Interviewer: The target is a DUF1617 family protein from the Staphylococcus intermedius group.

Target sequence: MKLTLKNVEINKVSTFMYKLEQKAKQSRSRTKFMRLLDEKQEEYKEGNDELLSMYAVKDEAGQPKIVDNQYEFENGNLEKYIDERAELDNEEVIINLEDYPKVFETLFEVLDELDIQLKEEDAVTYDRLCEVFRVE

Starting nanobody sequence: QVQLVESGGGMVQPGGSLRLSCAASGFTFSIYAMSWVRRAPGKGPEWVSSIFALGDVKLYADSVKGRFTISRDNAKNTLYLQMNSLKPEDTALYYCAKEKGPGSLTDYDWGQGTQVTVSS

Structure prediction before any mutation:
Amino acid sequence: MKLTLKNVEINKVSTFMYKLEQKAKQSRSRTKFMRLLDEKQEEYKEGNDELLSMYAVKDEAGQPKIVDNQYEFENGNLEKYIDERAELDNEEVIINLEDYPKVFETLFEVLDELDIQLKEEDAVTYDRLCEVFRVE
Amino acid sequence: QVQLVESGGGMVQPGGSLRLSCAASGFTFSIYAMSWVRRAPGKGPEWVSSIFALGDVKLYADSVKGRFTISRDNAKNTLYLQMNSLKPEDTALYYCAKEKGPGSLTDYDWGQGTQVTVSS
């Protein structure tokens, strides 16, 4: 089973999965899934670091300069960063569970059997994960 | 259905501070860039500030840099604008805005706005 997420979704999915109470065997499947998410999250961060390196004003060491906890942009580079960052955020990534069918099955059951009251934010993440895992 | 509800506006003297809040529902807040836009009396909309989905990059109009701070709490689906050193020129109806599509901070869904009035 291949699962599709947007880059910008990875952090919220990872946070949701980390908070779930699970039995010991389910925890191994969650841990494997979260490691796969971490790999994609690192690639996403690297993509944004590249955009900042391309478009942000640099300090004397050649690194993106931060003033008052914000980056600076000049000469139309702000618009370019905005456009490319939006494309990066919405880029789809594949979490490939084809070699881990037990991980998929276990997490499918966790989501399908989940019987807790969810706050608005967690309810939306749960609905998204049910869609991604094809829980009906 | 996207819902954006602004609050925290009011009357304040020049040099004062206000903190605006925007409660969001009906969409996955944590994956969208969010903005504050204001409309002064007799003027069109003016972009104030934006924050990317993860809160890692924040952008400000030159007129508010150093005075305003945008932030978000993705766990509470809430956007904030801390406004310090307020000036009469900051008097406006302030809107919380959600981008409508990828790569566009100029194409928004809007709330109803909250009024900020700065006068002596």
């Amino acid at each position: 089973m291949k699962l599709t997420l947007k880059n910008v979704e990875i952090n919220k999915v990872s946070t949701f999965m980390y908070k779930l109470e699970q039995k010991a065997k389910q925890s191994r499947s969650r841990t494997k899934f979260m490691r796969l998410l971490d790999e994609k999250q690192e690639e996403y961060k690297e993509g944004n670091d590249e955009l900042l390196s391309m478009y942000a004003v640099k300090d004397e060491a050649g690194q993106p300069k931060i003033v008052d906890n914000q980056y600076e942009f000049e000469n139309g580079n702000l618009e370019k960063y905005i456009d490319e960052r939006a494309e990066l955020d919405n880029e789809e990534v594949i979490i490939n569970l084809e070699d881990y069918p037990k991980v998929f099955e276990t997490l499918f059951e966790v989501l399908d059997e989940l019987d807790i009251q969810l706050k608005e934010e967690d309810a939306v993440t749960y609905d998204r994960l049910c869609e991604v895992f094809r829980v009906e | 259905q996207v819902q954006l509800v602004e609050s925290g506006g009011g009357m304040v003297q020049p040099g004062g501070s206000l903190r605006l809040s925007c409660a969001a529902s009906g969409f996955t807040f944590s994956i969208y860039a969010m903005s504050w836009v204001r409309r002064a009396p007799g003027k069109g909309p003016e972009w104030v500030s934006s924050i990317f989905a993860l809160g890692d990059v924040k952008l400000y109009a030159d007129s508010v840099k150093g005075r305003f701070t945008i932030s978000r709490d993705n766990a509470k689906n809430t956007l904030y604008l801390q406004m310090n050193s307020l000036k009469p020129e900051d008097t406006a109806l302030y809107y919380c805005a959600k981008e409508k599509g990828p790569g566009s901070l100029t194409d928004y869904d809007w709330g109803q706005g909250t009024q900020v009035t700065v006068s002596s």

Designer: All structures and binding effects here are computed, not measured.

Interviewer: Numbering sequentially along each chain, we begin with I31R in the binder's CDR1, where isoleucine rests against target residues V8 and E9. Is the binder predicted to improve?

Designer: It appears not; predicted binding worsens, and the starting design remains the current lead. The variant has no reliable pose. Arginine might seem a good partner for E9, but a long, charged side chain probably replaces isoleucine's nonpolar contact with V8 poorly.

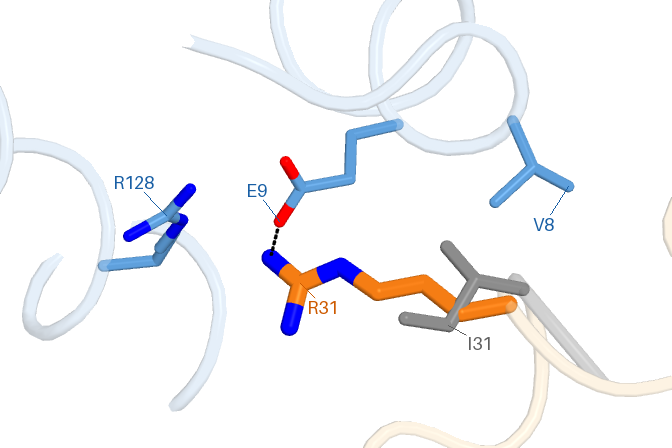
I31R is shown near target V8, E9 and R128, with the old side chain gray, the new one orange and target residues blue. Only one of the repeated predictions is pictured each time, with dashes for its possible hydrogen bonds; the text counts only contacts that most of the models share.

Interviewer: P102F replaces a CDR3 proline that lies against the target's N90. Is this variant expected to bind less or more avidly than the current lead?

Designer: About equally avidly, by prediction, so proline stays. Phenylalanine also lies against N90, and that polar neighbour seems to offer a large ring nothing extra.

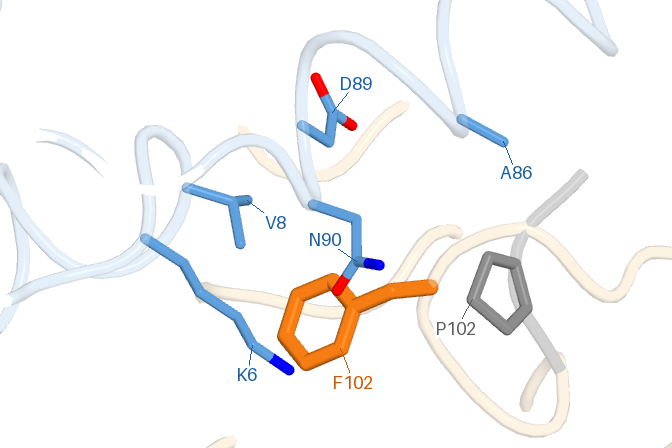
P102F is shown with target K6, V8, A86, D89 and N90.

Interviewer: Also in CDR3, L105 touches the target's I82. How does L105N affect the computed favourability of binding?

Designer: It is essentially unaffected, and leucine is retained. Asparagine makes no lasting contact with the target, which suggests that leucine's hydrophobic contact with I82 contributes little.

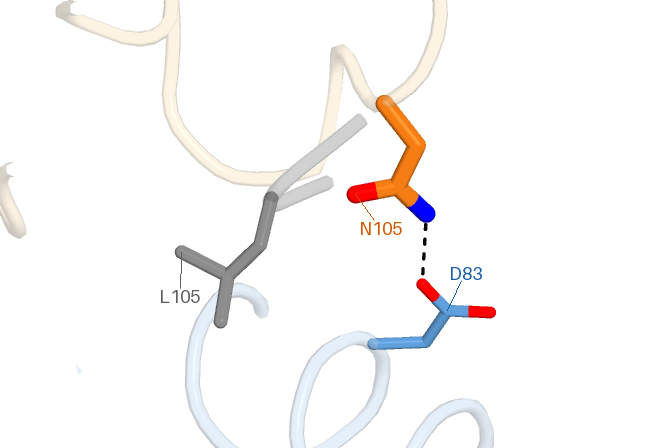
L105N is shown with target D83, the old binder laid onto the new pose.

Interviewer: In CDR1, T28 sits against the target's V124. Is the binder improved by T28S?

Designer: It appears so; predicted binding strengthens, and this becomes the current lead. Serine gives up V124 and hydrogen-bonds to the target's K12, which the binder's I31 now touches too. Dropping threonine's methyl group while keeping the hydroxyl may let the loop settle closer to that lysine.

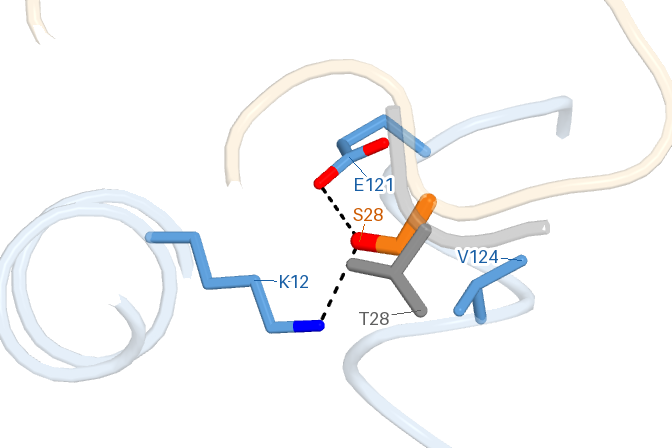
T28S is shown with target K12, E121 and V124.

Interviewer: L54R/K100R changes a CDR2 leucine resting on the target's Y44 and a CDR3 lysine with no consistent target contact. Is the predicted binding less or more avid?

Designer: Far less avid, so neither edit is kept. The variant cannot be placed on the target with confidence. A charge replacing the hydrophobic contact with Y44 is a plausible cause, but the effects of the two edits cannot be separated.

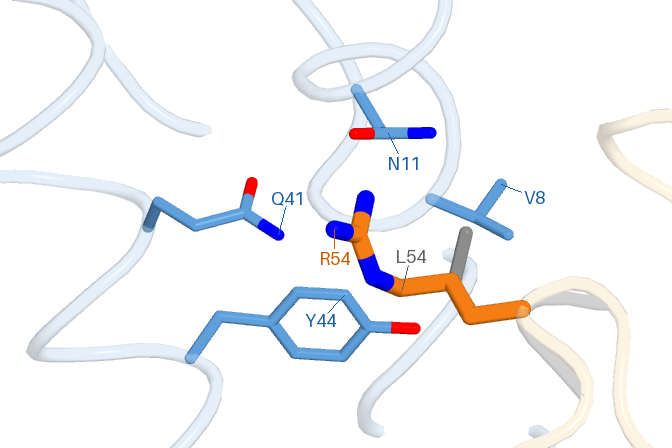
L54R is shown with target V8, N11, Q41 and Y44, the variant laid onto the earlier design's pose.

Interviewer: The binder's F52, in CDR2, nestles against Y81, I82 and R85 on a target helix, while its P102 has no stable contact in the current lead. What does F52D/P102M do to the computed favourability of binding?

Designer: It goes down sharply, and the current lead stands. No dependable pose emerges. Aspartate could in principle pair with R85, but it removes a broad aromatic surface, and the binder's D56 already forms a salt bridge with that arginine. I suspect the loss of the ring, though the methionine may contribute.

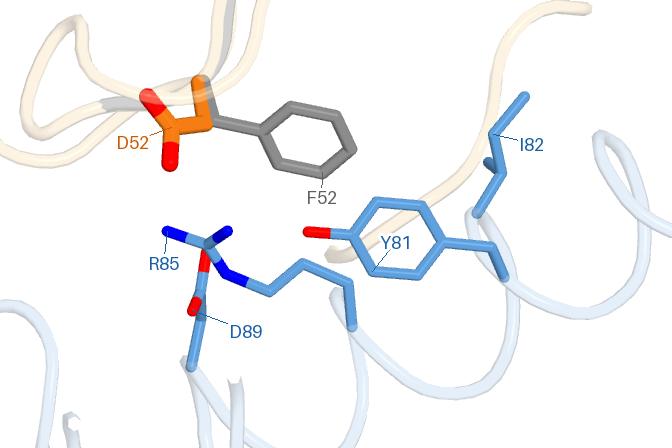
F52D is shown with target Y81, I82, R85 and D89, the variant laid onto the earlier design's pose.

Interviewer: P102R alone puts arginine in place of that unengaged CDR3 proline. Does it improve the binder?

Designer: It appears not; predicted binding hardly changes, and the edit is dropped. Arginine does form a salt bridge with the target's D83. The cost of taking both charges partly out of water and restraining a flexible side chain may cancel the gain.

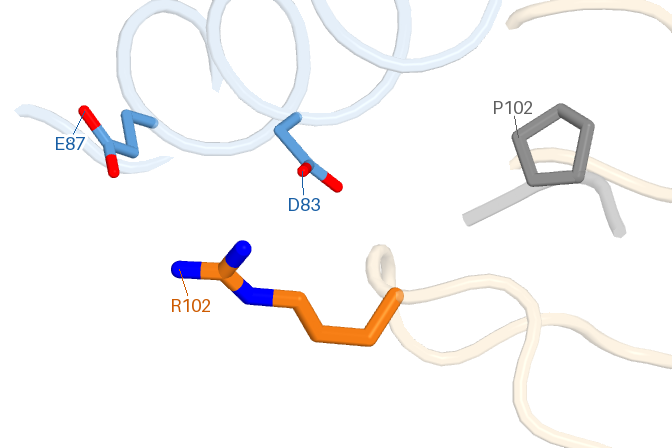
P102R is shown with target D83 and E87, the old binder laid onto the new pose.

Interviewer: S28L replaces the CDR1 serine that hydrogen-bonds to the target's K12. Should we expect less or more avid binding than with the current lead?

Designer: Less avid, according to the prediction, so serine stays. Leucine touches the target's V124, as threonine does in the starting design, but the hydrogen bond disappears, along with the contact between the binder's I31 and K12. Taken together, the residues tried here suggest that engaging K12 is worth more than touching V124.

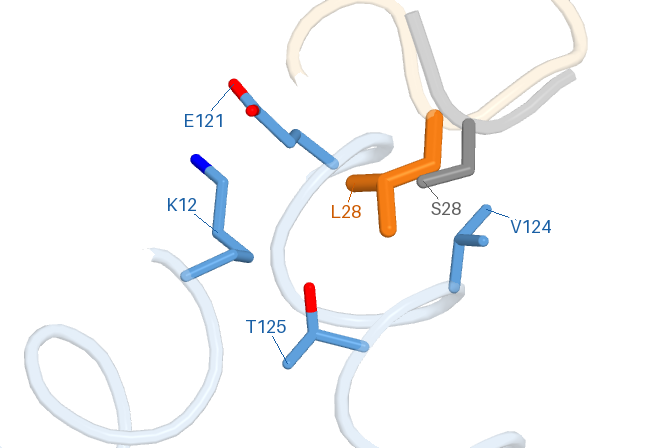
S28L is shown with target K12, E121, V124 and T125.

Interviewer: Back in CDR3, P102 still has no regular partner on the target. How is the modelled favourability of binding affected by P102L?

Designer: It stays about level, and the current lead is unchanged. Leucine finds no regular partner either, so its added hydrophobic surface apparently goes unused.

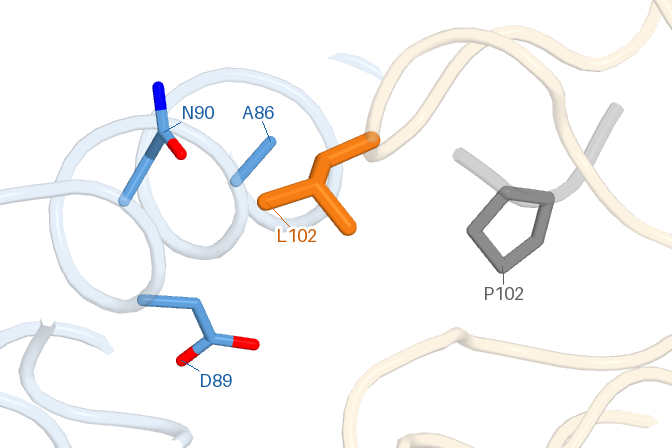
P102L is shown with target A86, D89 and N90, the old binder laid onto the new pose.

Interviewer: F29L/P102E edits CDR1 and CDR3 together, at residues that both lack a persistent target contact. Is the binder improved?

Designer: It appears not; predicted binding becomes much worse, and both edits are discarded. There is no trustworthy pose, and the old contacts do not explain the drop. The binder's F29 may support CDR1 from within, or glutamate may be repelled by acidic target residues such as D83 and D89, but neither edit is tested alone.

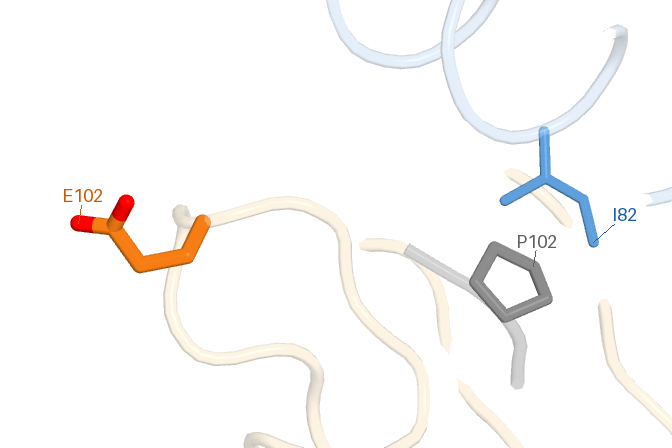
P102E is shown with target I82, the variant laid onto the earlier design's pose.

Interviewer: F52K, by itself, replaces the CDR2 ring that meets the target's Y81, I82 and R85. Is this variant predicted to bind less or more avidly?

Designer: Far less avidly, so phenylalanine is retained. The bound arrangement is uncertain, but this time the loss belongs to a single edit. Lysine probably fails to cover the helix as a flat ring does, and it would bring a positive charge close to R85.

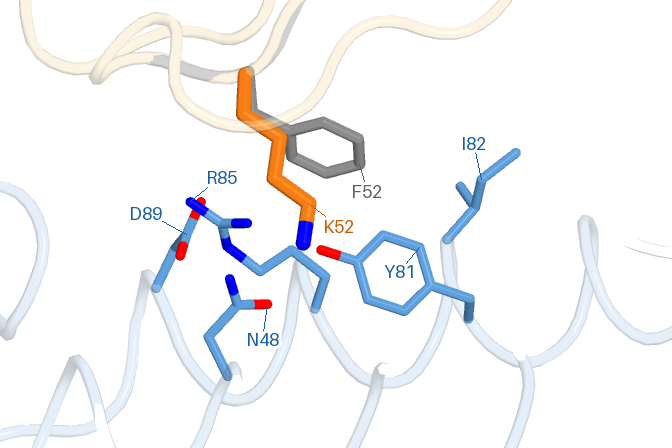
F52K is shown with target N48, Y81, I82, R85 and D89, the variant laid onto the earlier design's pose.

Interviewer: In CDR1, I31 now contacts the target's V8, E9 and K12. How does the computed favourability of binding respond to I31F?

Designer: It goes down, and isoleucine stays. Phenylalanine still reaches E9 and K12 but loses V8, and the binder's S28 loses its hydrogen bond to K12. With arginine also faring worse here, the site seems to prefer a compact, branched side chain; being hydrophobic is apparently not enough.

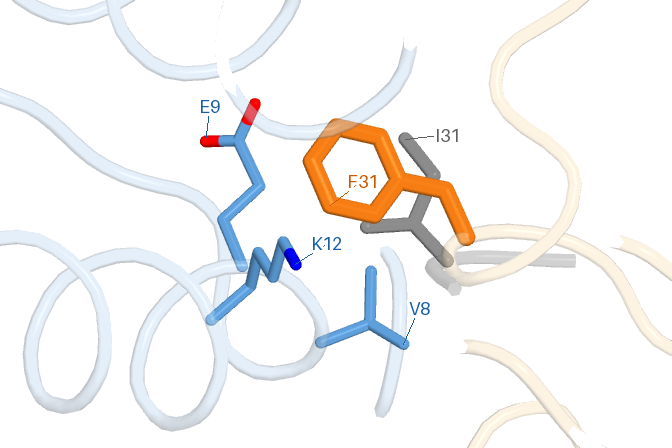
I31F is shown with target V8, E9 and K12.

Interviewer: K58M/G101K changes a CDR2 lysine and a CDR3 glycine, neither in sustained contact with the target. Does this pair improve the binder?

Designer: It appears so; predicted binding is stronger, and both edits enter the current lead. Methionine only grazes N69 and Q70 in a target loop, the new lysine has no steady partner, and the binder's F52 loses its contact with the target's I82. These contacts do little to explain the gain. Methionine may suit that loop better, or replacing glycine may stiffen CDR3, but neither edit can take the credit alone.

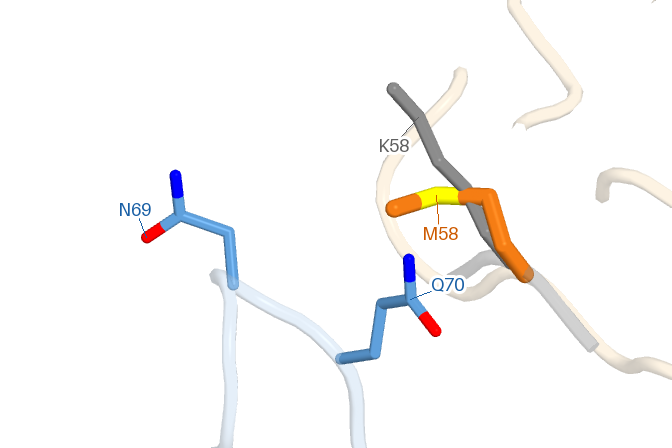
K58M is shown with target N69 and Q70.

Interviewer: In this lead, the backbone of the binder's F29 hydrogen-bonds to target E121, and the binder's L105 leans on target I82. Is F29R/L105Y expected to bind less or more avidly?

Designer: Much less avidly in the prediction, so neither edit is carried forward. Neither new residue holds a contact with the target. Arginine has the same backbone groups as phenylalanine, so the lost hydrogen bond suggests that CDR1 or the whole binder shifts. The tolerance of L105N points towards position 29, although a bulky tyrosine could cause trouble that asparagine does not.

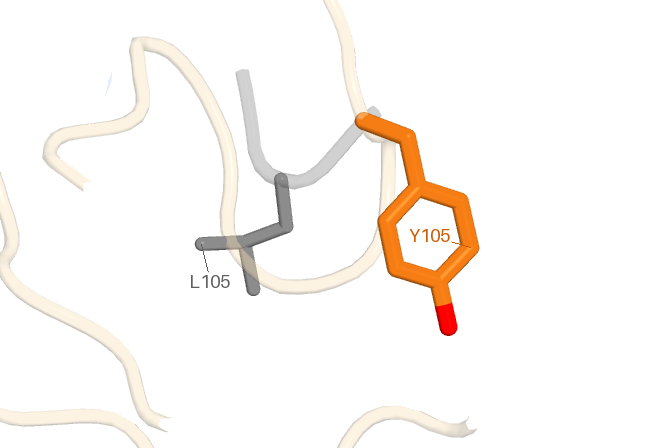
L105Y is shown with the old binder laid onto the new pose and no target residue close enough to be drawn.

Interviewer: F52Y adds a hydroxyl to the CDR2 ring, which now rests on the target's Y81 and R85. How is the predicted favourability of binding affected?

Designer: It goes up, making this the current lead. Tyrosine keeps the contacts with Y81 and R85, while the binder's P102 goes from simply touching the target's N90 to forming a backbone hydrogen bond with it. The hydroxyl has no evident hydrogen bond of its own to the target. It may suit the partly polar surroundings or nudge the pose while the ring preserves the packing.

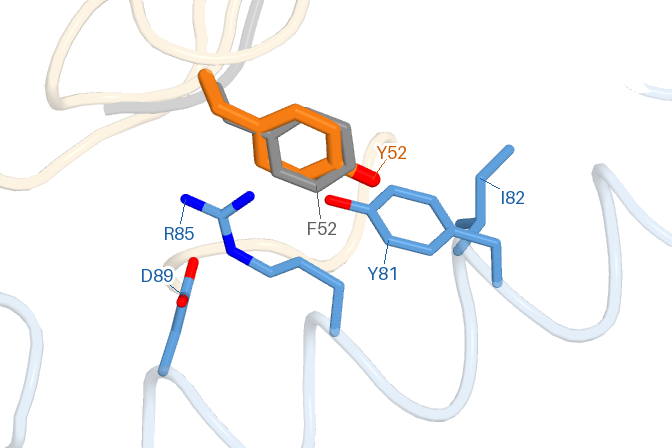
F52Y is shown with target Y81, I82, R85 and D89.

Interviewer: Which design is best overall?

Designer: The one carrying T28S/F52Y/K58M/G101K. It is predicted to bind far better than the starting design, and its interface is modelled with confidence.

Final sequence: QVQLVESGGGMVQPGGSLRLSCAASGFSFSIYAMSWVRRAPGKGPEWVSSIYALGDVMLYADSVKGRFTISRDNAKNTLYLQMNSLKPEDTALYYCAKEKKPGSLTDYDWGQGTQVTVSS

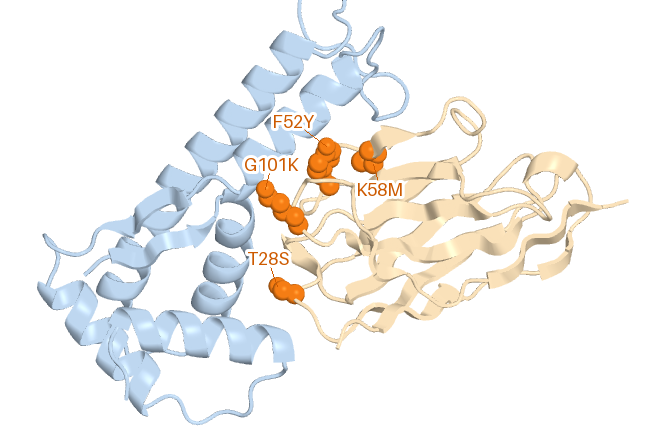
The whole final complex is shown with the target pale blue, the binder pale orange and the side chains that differ from the start as orange spheres.

Interviewer: What does this target want from a binder?

Designer: The predictions favour a largely hydrophobic CDR2 with an aromatic ring at position 52, preferably tyrosine, against target Y81 and R85. Around it, binder L54 meets target N11 and Y44, binder V57 meets Y71 and Y81, and binder L59 meets F73, L78 and I82. The binder's D56 supplies a hydrogen bond to target N48 and a salt bridge to R85, while its framework residue Y60 touches target Q70. Positions 56, 57, 59 and 60 are never varied, so their importance is inferred from contacts alone. Binder M58, against target N69, is favoured together with K101.

In CDR1, the predictions favour a small hydrogen-bonding serine at 28 for target K12, and a compact isoleucine at 31 for target V8, E9 and K12. The binder's F29, whose backbone bonds to target E121, is prudent to keep, as is its L54, although the evidence for both comes from paired edits.

They disfavour swapping the ring at 52 for a charge, and placing bulkier residues at 28 or 31. Single edits at CDR3 positions 102 and 105 make little predicted difference, even when they add a salt bridge, so the priority is to preserve the close fit of CDR1 and CDR2.